The target is a NIPSNAP domain-containing protein from Chloroflexota, possibly a single domain of it.

Target sequence: MFLIRRSFKIQQGKAREAAEIITQIGRGYESLDQRRPVRVYLSGTTVPGPADTVYMEWTEEALMSAYREGNEAPDWLLDLFGKLEKIQISTEIEFFEMYSGQ

Starting nanobody, numbered sequentially along the chain: QVQLVESGGGLVQAGDSLRLSCAASGRTSDLYGMAWFRQAPGKEREFVAAIRLDDGATYYADSVRGRFTISKDNAKNTVNLRMNSLKSEDTAIYYCAAGTDPDMGFWPLQSVYDYWGQGTQVTVSS

Backbone model:
């Protein structure tokens, strides 16, 4: 089991707006069966952490998809990415193997 | 340290086919995916298609569904876009992009692509 975390550095003051867009992207991926349940976190506003930063996390059993031909990105999903890009400064992704300490 | 060079653009008539190629050179072993974006005059750059280099998984914008095919050839370093049934709305500068971000779910996001070509013009006359 793997945890995947994408971090977003957001324009000052726009972190909640970005979190809304990122949540809609996550729900979109869930509805397309392309991603396991997504969780979205903010830091640096009501809790300590990096300012203007949003996180998207999900889990996967494998990091590689089977070969797929002809997958499509619906216009409504592309629209959400367009909105995000207008307020996003940068994005990074991290992969973690979930530790089982038995 | 990756350079991308597009080729195959030109002037064609509606209904024609065209094949774009993108050659990658330099430190290409770090690339996870390659994509095509396009920009029509007065519009924002938009996603067209992407391919994951390790397993060949592909993604397409709805606007090109069934008409365009992205593929990689025998060498990992070249990606092609076969464009069939071209329309005047396909007129744009087509950009090749490449990046090291392995997240399939963010292929349409321009910021996950670190390297960009200079573009090749495709003009579709009616």
């Amino acid at each position: 089991m793997f945890l995947i975390r994408r971090s977003f550095k957001i324009q000052q003051g726009k972190a909640r707006e970005a979190a809304e867009i990122i949540t809609q992207i996550g729900r979109g991926y869930e509805s397309l069966d392309q991603r396991r349940p997504v969780r979205v976190y903010l830091s640096g506003t009501t809790v300590p952490g990096p300012a203007d930063t949003v996180y998207m996390e999900w889990t996967e059993e494998a990091l590689m998809s089977a070969y797929r031909e002809g997958n499509e990105a619906p216009d409504w999903l592309l629209d959400l990415f367009g909105k995000l890009e207008k307020i996003q400064i940068s994005t990074e992704i991290e992969f973690f193997e979930m530790y089982s300490g038995q | 340290q990756v350079q991308l060079v597009e080729s195959g653009g030109g002037l064609v008539q509606a209904g024609d086919s065209l094949r774009l190629s993108c050659a990658a050179s330099g430190r290409t072993s770090d690339l996870y995916g390659m994509a095509w974006f396009r920009q029509a005059p007065g519009k924002e750059r938009e996603f067209v298609a992407a391919i994951r280099l390790d397993d060949g998984a592909t993604y397409y914008a709805d606007s090109v569904r069934g008409r365009f095919t992205i593929s990689k050839d025998n060498a990992k370093n070249t990606v092609n876009l076969r464009m069939n049934s071209l329309k005047s709305e396909d007129t744009a500068i087509y950009y090749c992009a490449a990046g090291t971000d392995p997240d399939m779910g963010f292929w349409p996001l321009q910021s996950v692509y670190d390297y960009w070509g200079q573009g090749t013009q495709v003009t579709v006359s009616s």

All structures and binding outcomes here are computed predictions, not measurements.

The first candidate changes the nanobody's Asp55 to Trp, Asp103 to Lys and Pro108 to Asp. Asp55, in CDR2, grazes target Ser65. In CDR3, Asp103 forms salt bridges with target Arg6 and Arg35, and Pro108 rests on target Leu78 and Phe81. For these changes, the model expects binding to fall sharply relative to the parent, the best design so far. No reliable pose emerges. Lysine may be repelled by the arginines, and aspartate suits a hydrophobic patch poorly.

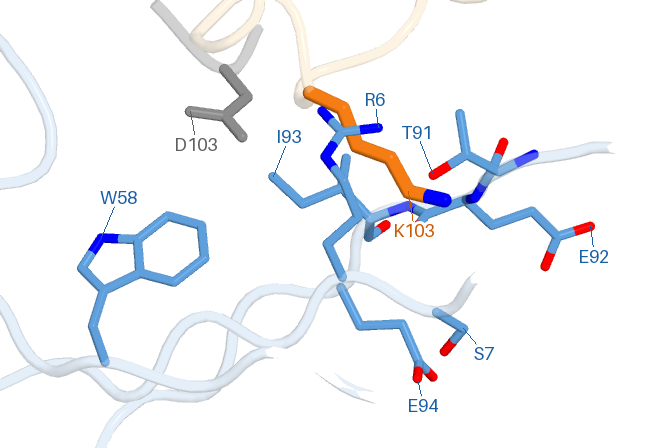
Asp103 to Lys, overlaid on the parent's pose near target Arg6, Trp58 and Ile93, with the old side chain gray, the new one orange and target residues blue. Here and below, any dashes link polar atoms that lie close in one sampled model; the text goes by what most predictions agree on, which may be fewer bonds.

The next candidate changes Pro108 to Phe and Leu109 to Tyr, both CDR3 residues that lean on the target helix carrying Phe81. The pair is likely neutral for binding, and the parent stays. Phe108 adds target Ala73 and Leu77 to its contacts, and Tyr109 hydrogen-bonds to target Gln88, while binder Gln110 loses its backbone bond to target Glu85. The surface appears to accommodate larger rings without net benefit.

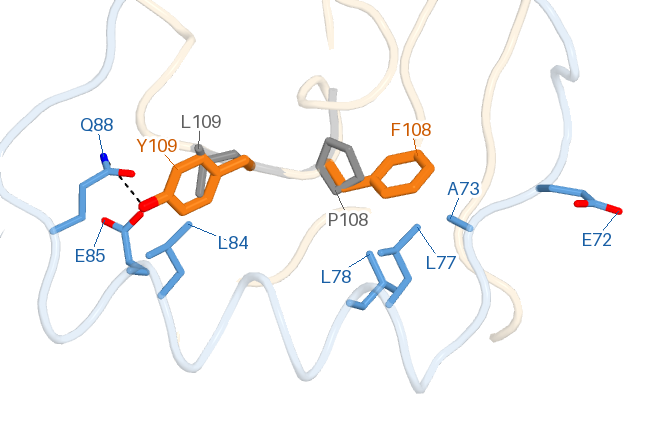
Pro108 to Phe and Leu109 to Tyr beside target Leu77, Leu78, Glu85 and Gln88.

Three CDR3 changes follow: Gly105 to Ile, Phe106 to Glu and Pro108 to Ile. Gly105 bonds through its backbone to target Tyr29, Phe106 sits among target Arg6, Phe8, Met56 and Phe81, and Pro108 covers the adjoining helix. The model suggests that the set leaves affinity much lower than before. It cannot place the nanobody with confidence, plausibly because glutamate brings a charge into a largely hydrophobic pocket.

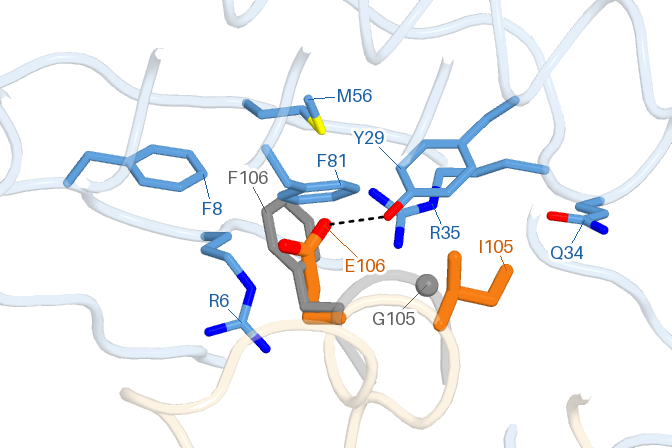
Gly105 to Ile and Phe106 to Glu near target Phe8, Tyr29, Met56 and Phe81.

Another candidate changes Tyr59 to Gln and Leu109 to Gln. Tyr59, in CDR2, lies against target Asn71, and Leu109 against target Phe81 and Glu85. Here the model expects binding to drop steeply. The pose becomes uncertain, perhaps because flexible amides replace surfaces that pack well.

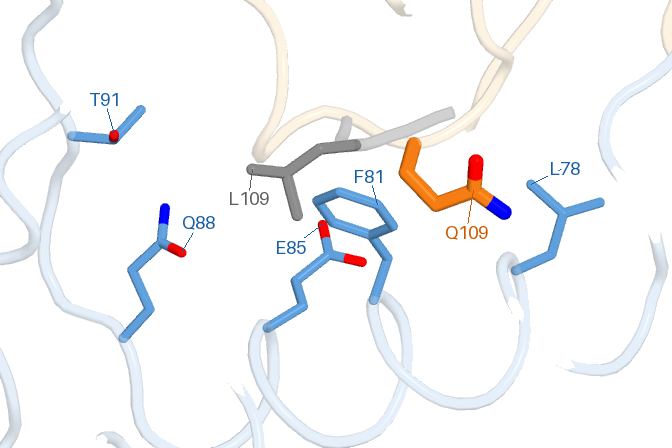
Leu109 to Gln near target Phe81, Glu85 and Gln88.

Tyr59 to Arg and Asp103 to Arg next replace the ring beside target Asn71 and the acid paired with target Arg6 and Arg35. The combination is likely highly detrimental to binding. No dependable complex is found. Charge reversal at 103 is again a suspect, though it is not tested alone.

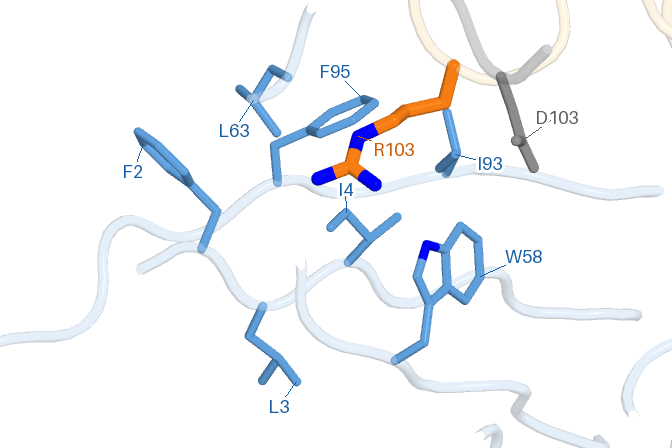
Asp103 to Arg, overlaid on the parent's pose near target Trp58, Ile93 and Phe95.

The following candidate changes Asp101 to Asn and Met104 to Glu in CDR3. Asp101 pairs with target Arg6, while Met104 only brushes target Ser65. The model suggests that affinity remains about where it was, so the parent is retained. Glu104 lies against target Trp58, Ile93 and Phe95 and bonds through its backbone to target Arg35. Both Asn101 and Asp103 now lack a salt bridge to Arg6, but the backbones of binder Pro102 and Asp103 bond to it instead, which may compensate.

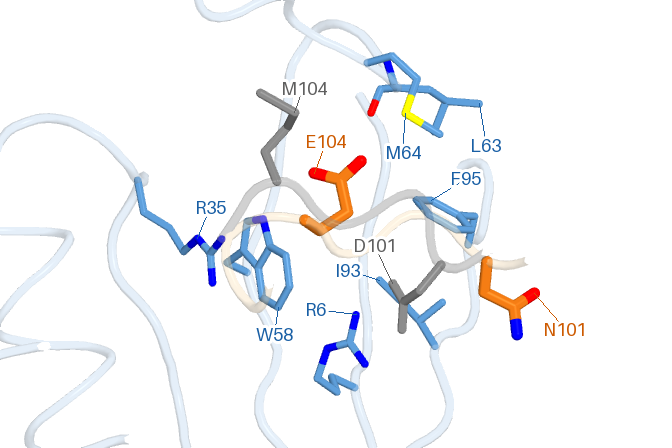
Asp101 to Asn and Met104 to Glu near target Arg6, Arg35, Trp58 and Phe95.

Pro102 to Ser and Gly105 to Ala then alter the proline resting on target Ile93 and Phe95 and the glycine bonded to target Tyr29. For this pair, the model expects binding to fall considerably. The placement is unreliable. Serine may give up both hydrophobic contact and loop rigidity, although the alanine could also contribute.

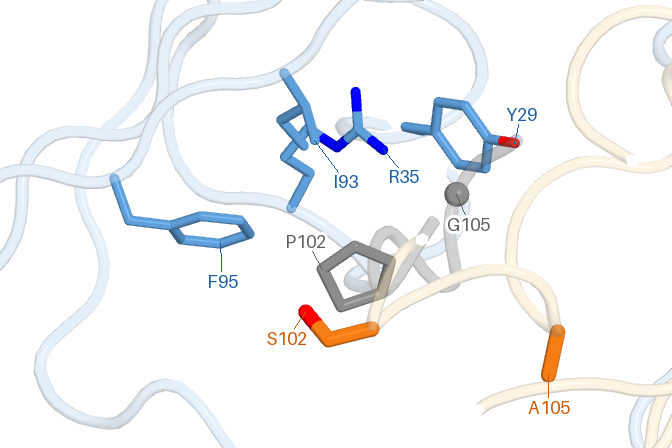
Pro102 to Ser and Gly105 to Ala, overlaid on the parent's pose near target Tyr29, Ile93 and Phe95.

A further candidate combines Asp55 to Tyr, Asp103 to Ala and Gly105 to Ala, at positions touching target Ser65, the two arginines and Tyr29, respectively. These changes are likely very harmful to binding. They yield no trustworthy pose. Removing the charge at 103 may be costly even without reversing it, but Ala105 also appears in the preceding candidate and cannot be excluded.

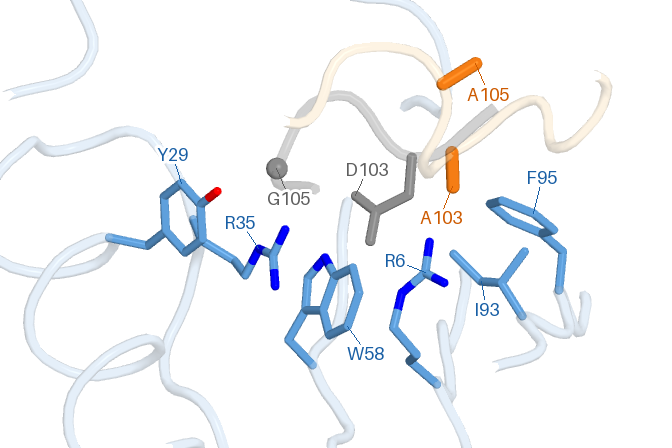
Asp103 to Ala and Gly105 to Ala, overlaid on the parent's pose near target Arg6, Tyr29 and Arg35.

Next come Tyr59 to Leu, Met104 to Trp and Leu109 to Arg. The original residues meet target Asn71, Ser65 (marginally) and the Phe81 helix, respectively. The model suggests that the changes leave affinity far lower. Without a settled pose the cause is unclear, though losing the ring at 59 and adding charge beside target Phe81 are both plausible.

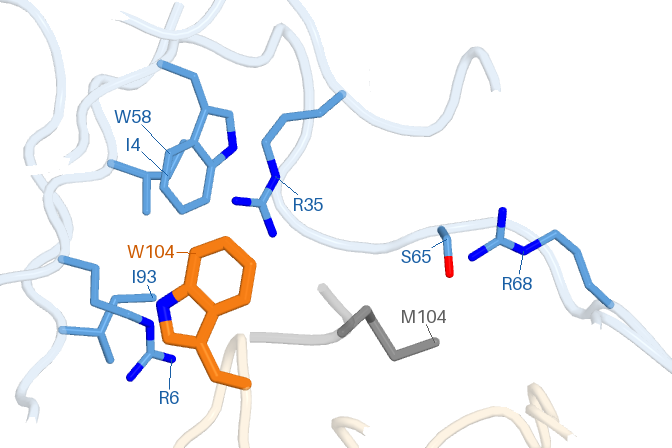
Met104 to Trp, overlaid on the parent's pose near target Arg35, Trp58 and Ser65.

Met104 to Arg and Pro108 to Ser replace a residue at the fringe of target Ser65 and one seated on target Leu78 and Phe81. The model expects binding to weaken greatly. No convincing arrangement results. Arginine adds positive charge near a basic region of the target, and serine probably covers the helix poorly.

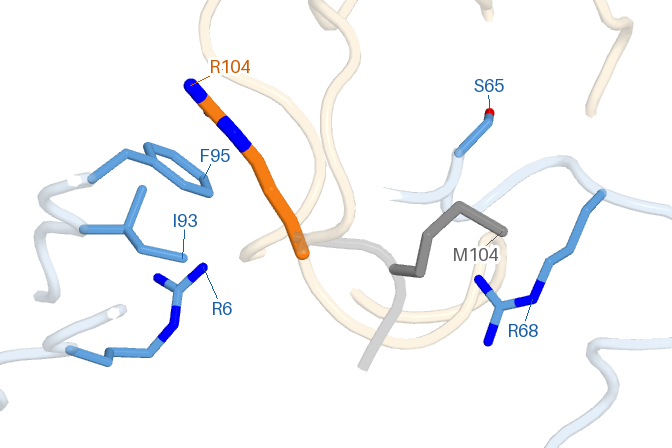
Met104 to Arg near target Arg6, Ser65 and Arg68.

The next candidate changes Arg52 to Asp, Gly105 to His and Trp107 to Tyr. Arg52, in CDR2, hydrogen-bonds to target Ser65, Gly105 offers target Tyr29 only its backbone, and Trp107, in CDR3, has no stable contact. The set is likely strongly beneficial for binding and becomes the parent. His105 keeps the backbone bond, lies against target Tyr29 and Gln34, and hydrogen-bonds to target Arg35. Tyr107 bonds to the backbone of target Ala73, while Asp52 makes no lasting contact. The gain probably comes from CDR3, but its two changes cannot be separated.

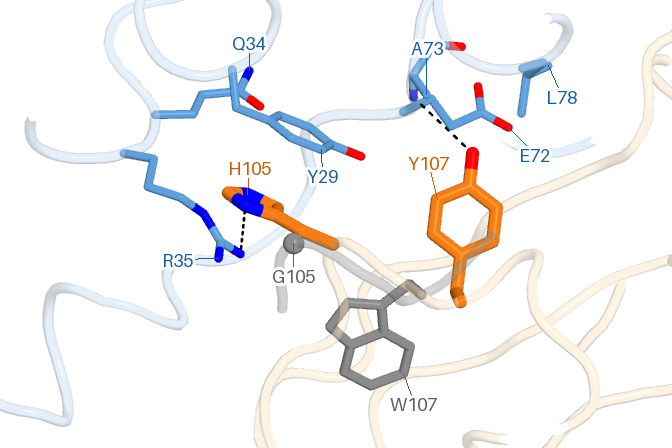
Gly105 to His and Trp107 to Tyr near target Tyr29, Gln34, Arg35 and Ala73.

On this parent, Pro102 to Phe and Leu109 to Lys replace residues touching target Phe95 and target Phe81, Leu84 and Glu85, respectively. The model suggests that affinity ends up much lower. The pose is again poorly defined. Phenylalanine may distort the loop, and lysine may fit the hydrophobic site badly despite the nearby glutamate.

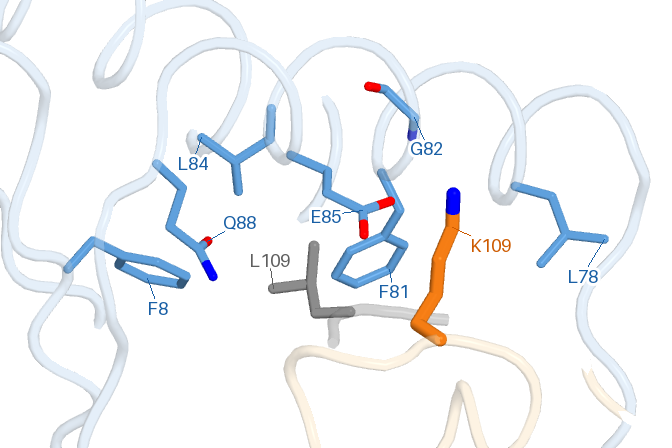
Leu109 to Lys near target Phe81, Leu84 and Glu85.

Another candidate changes Phe106 to Tyr and Pro108 to Gly, in the target's Phe8 pocket and on its Leu78 and Phe81 patch. For these, the model expects binding to decline markedly. Tyr106 trades target Met56 for Ile25, and Gly108 loses Leu78 and scarcely reaches Phe81. A hydroxyl in the pocket, reduced helix coverage or a looser loop could each be responsible.

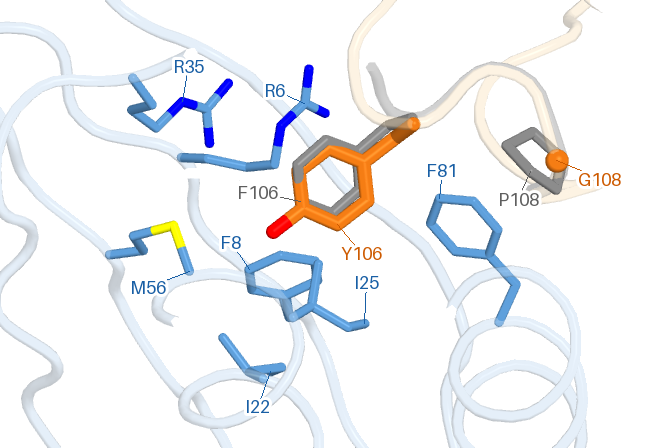
Phe106 to Tyr and Pro108 to Gly near target Phe8, Ile25, Met56 and Phe81.

Asp52 to Arg and His105 to Phe then restore the original residue at a disengaged position and replace the ring touching target Tyr29, Gln34 and Arg35. The pair is likely beneficial for binding and is carried forward. Arg52 regains its bond to target Ser65. Phe105 gives up the Arg35 bond but keeps the Tyr29 and Gln34 contacts, and binder Phe106 now also reaches target Ile25. The restored bond, the more hydrophobic ring or both may explain the gain.

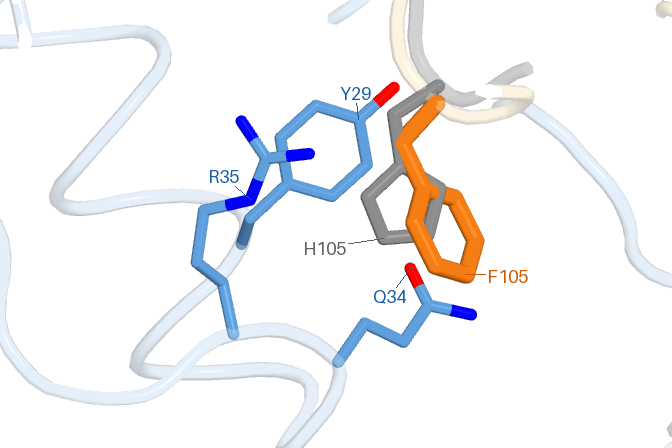
His105 to Phe beside target Tyr29, Gln34 and Arg35.

The following candidate changes Asp101 to Thr and Phe105 to Leu, which in the parent pair with target Arg6 and lie against target Tyr29 and Gln34. The model suggests that this leaves affinity far lower. Thr101 touches target Ile93 but forms no salt bridge, and Leu105 exchanges Gln34 for target Arg35 and Trp58. Binder Thr58 also loses its bonds to target Gly70 and Asn71, suggesting a wider shift. Because Asn101 was tolerated alongside Glu104, the missing bridge may not be the whole explanation.

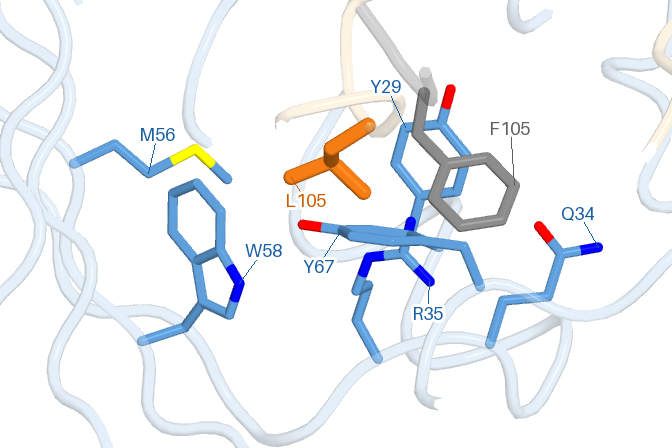
Phe105 to Leu near target Tyr29, Arg35 and Trp58.

Pro102 to Val and Phe105 to His alter the contacts with target Ile93 and Phe95 and with target Tyr29 and Gln34. For this pair, the model expects binding to fall substantially. Val102 retains only Phe95, His105 hydrogen-bonds to target Gln34 and Arg35, and binder Thr58 again loses its bonds. Histidine served well in an earlier parent, so the lost proline is a reasonable suspect, though neither change is isolated.

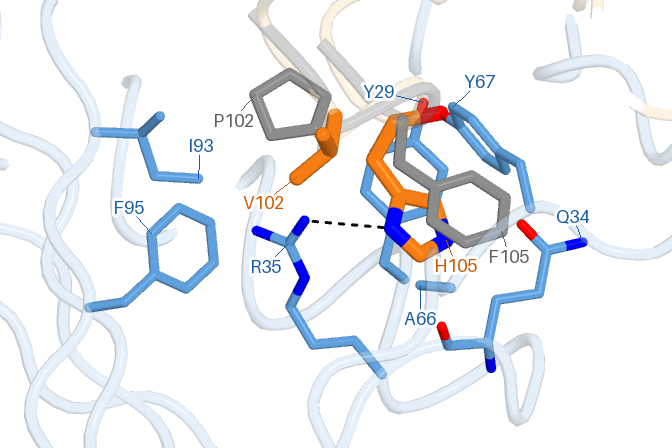
Pro102 to Val and Phe105 to His near target Tyr29, Arg35, Ile93 and Phe95.

The best design overall differs from the start by Gly105 to Phe and Trp107 to Tyr, with Arg52 restored. It is predicted to bind far better, with a confidently modelled interface.

Final sequence: QVQLVESGGGLVQAGDSLRLSCAASGRTSDLYGMAWFRQAPGKEREFVAAIRLDDGATYYADSVRGRFTISKDNAKNTVNLRMNSLKSEDTAIYYCAAGTDPDMFFYPLQSVYDYWGQGTQVTVSS

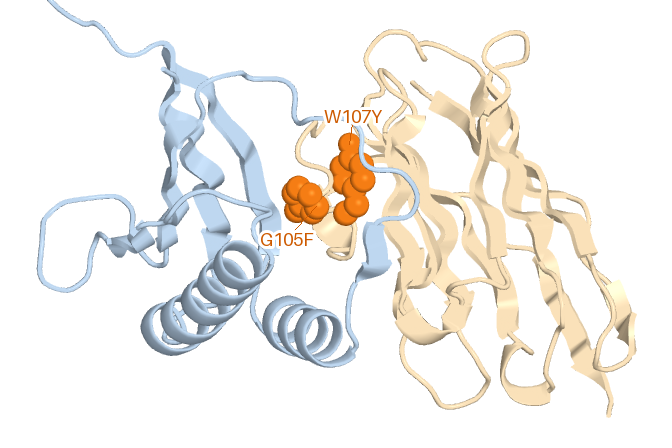
The final complex, with the target pale blue, the binder pale orange and side chains differing from the start as orange spheres.

The predictions favor a CDR3 that combines acidic and hydrophobic contacts, although every inference rests on grouped changes. Asp103, supported by Asp101, faces target Arg6 and Arg35, and Pro102 covers target Ile93 and Phe95. An aromatic ring at 105 lies against target Tyr29, and Phe106 fills the pocket at target Phe8 and Met56. Tyrosine is favored at 107, though its bond to target Ala73 is not evident in the final model. Positions 108 and 109 suit hydrophobic or aromatic side chains against the target's Phe81 helix. Outside CDR3, the favored design keeps Arg52 and Tyr59, with the backbones of Thr58 and Tyr60 bonded to the target strand at Asn71 to Ala73.

The predictions disfavor candidates that replace Pro102, Asp103, Phe106 or Tyr59, add positive charge at 103, 104 or 109, or put small or flexible polar residues at 108 and 109.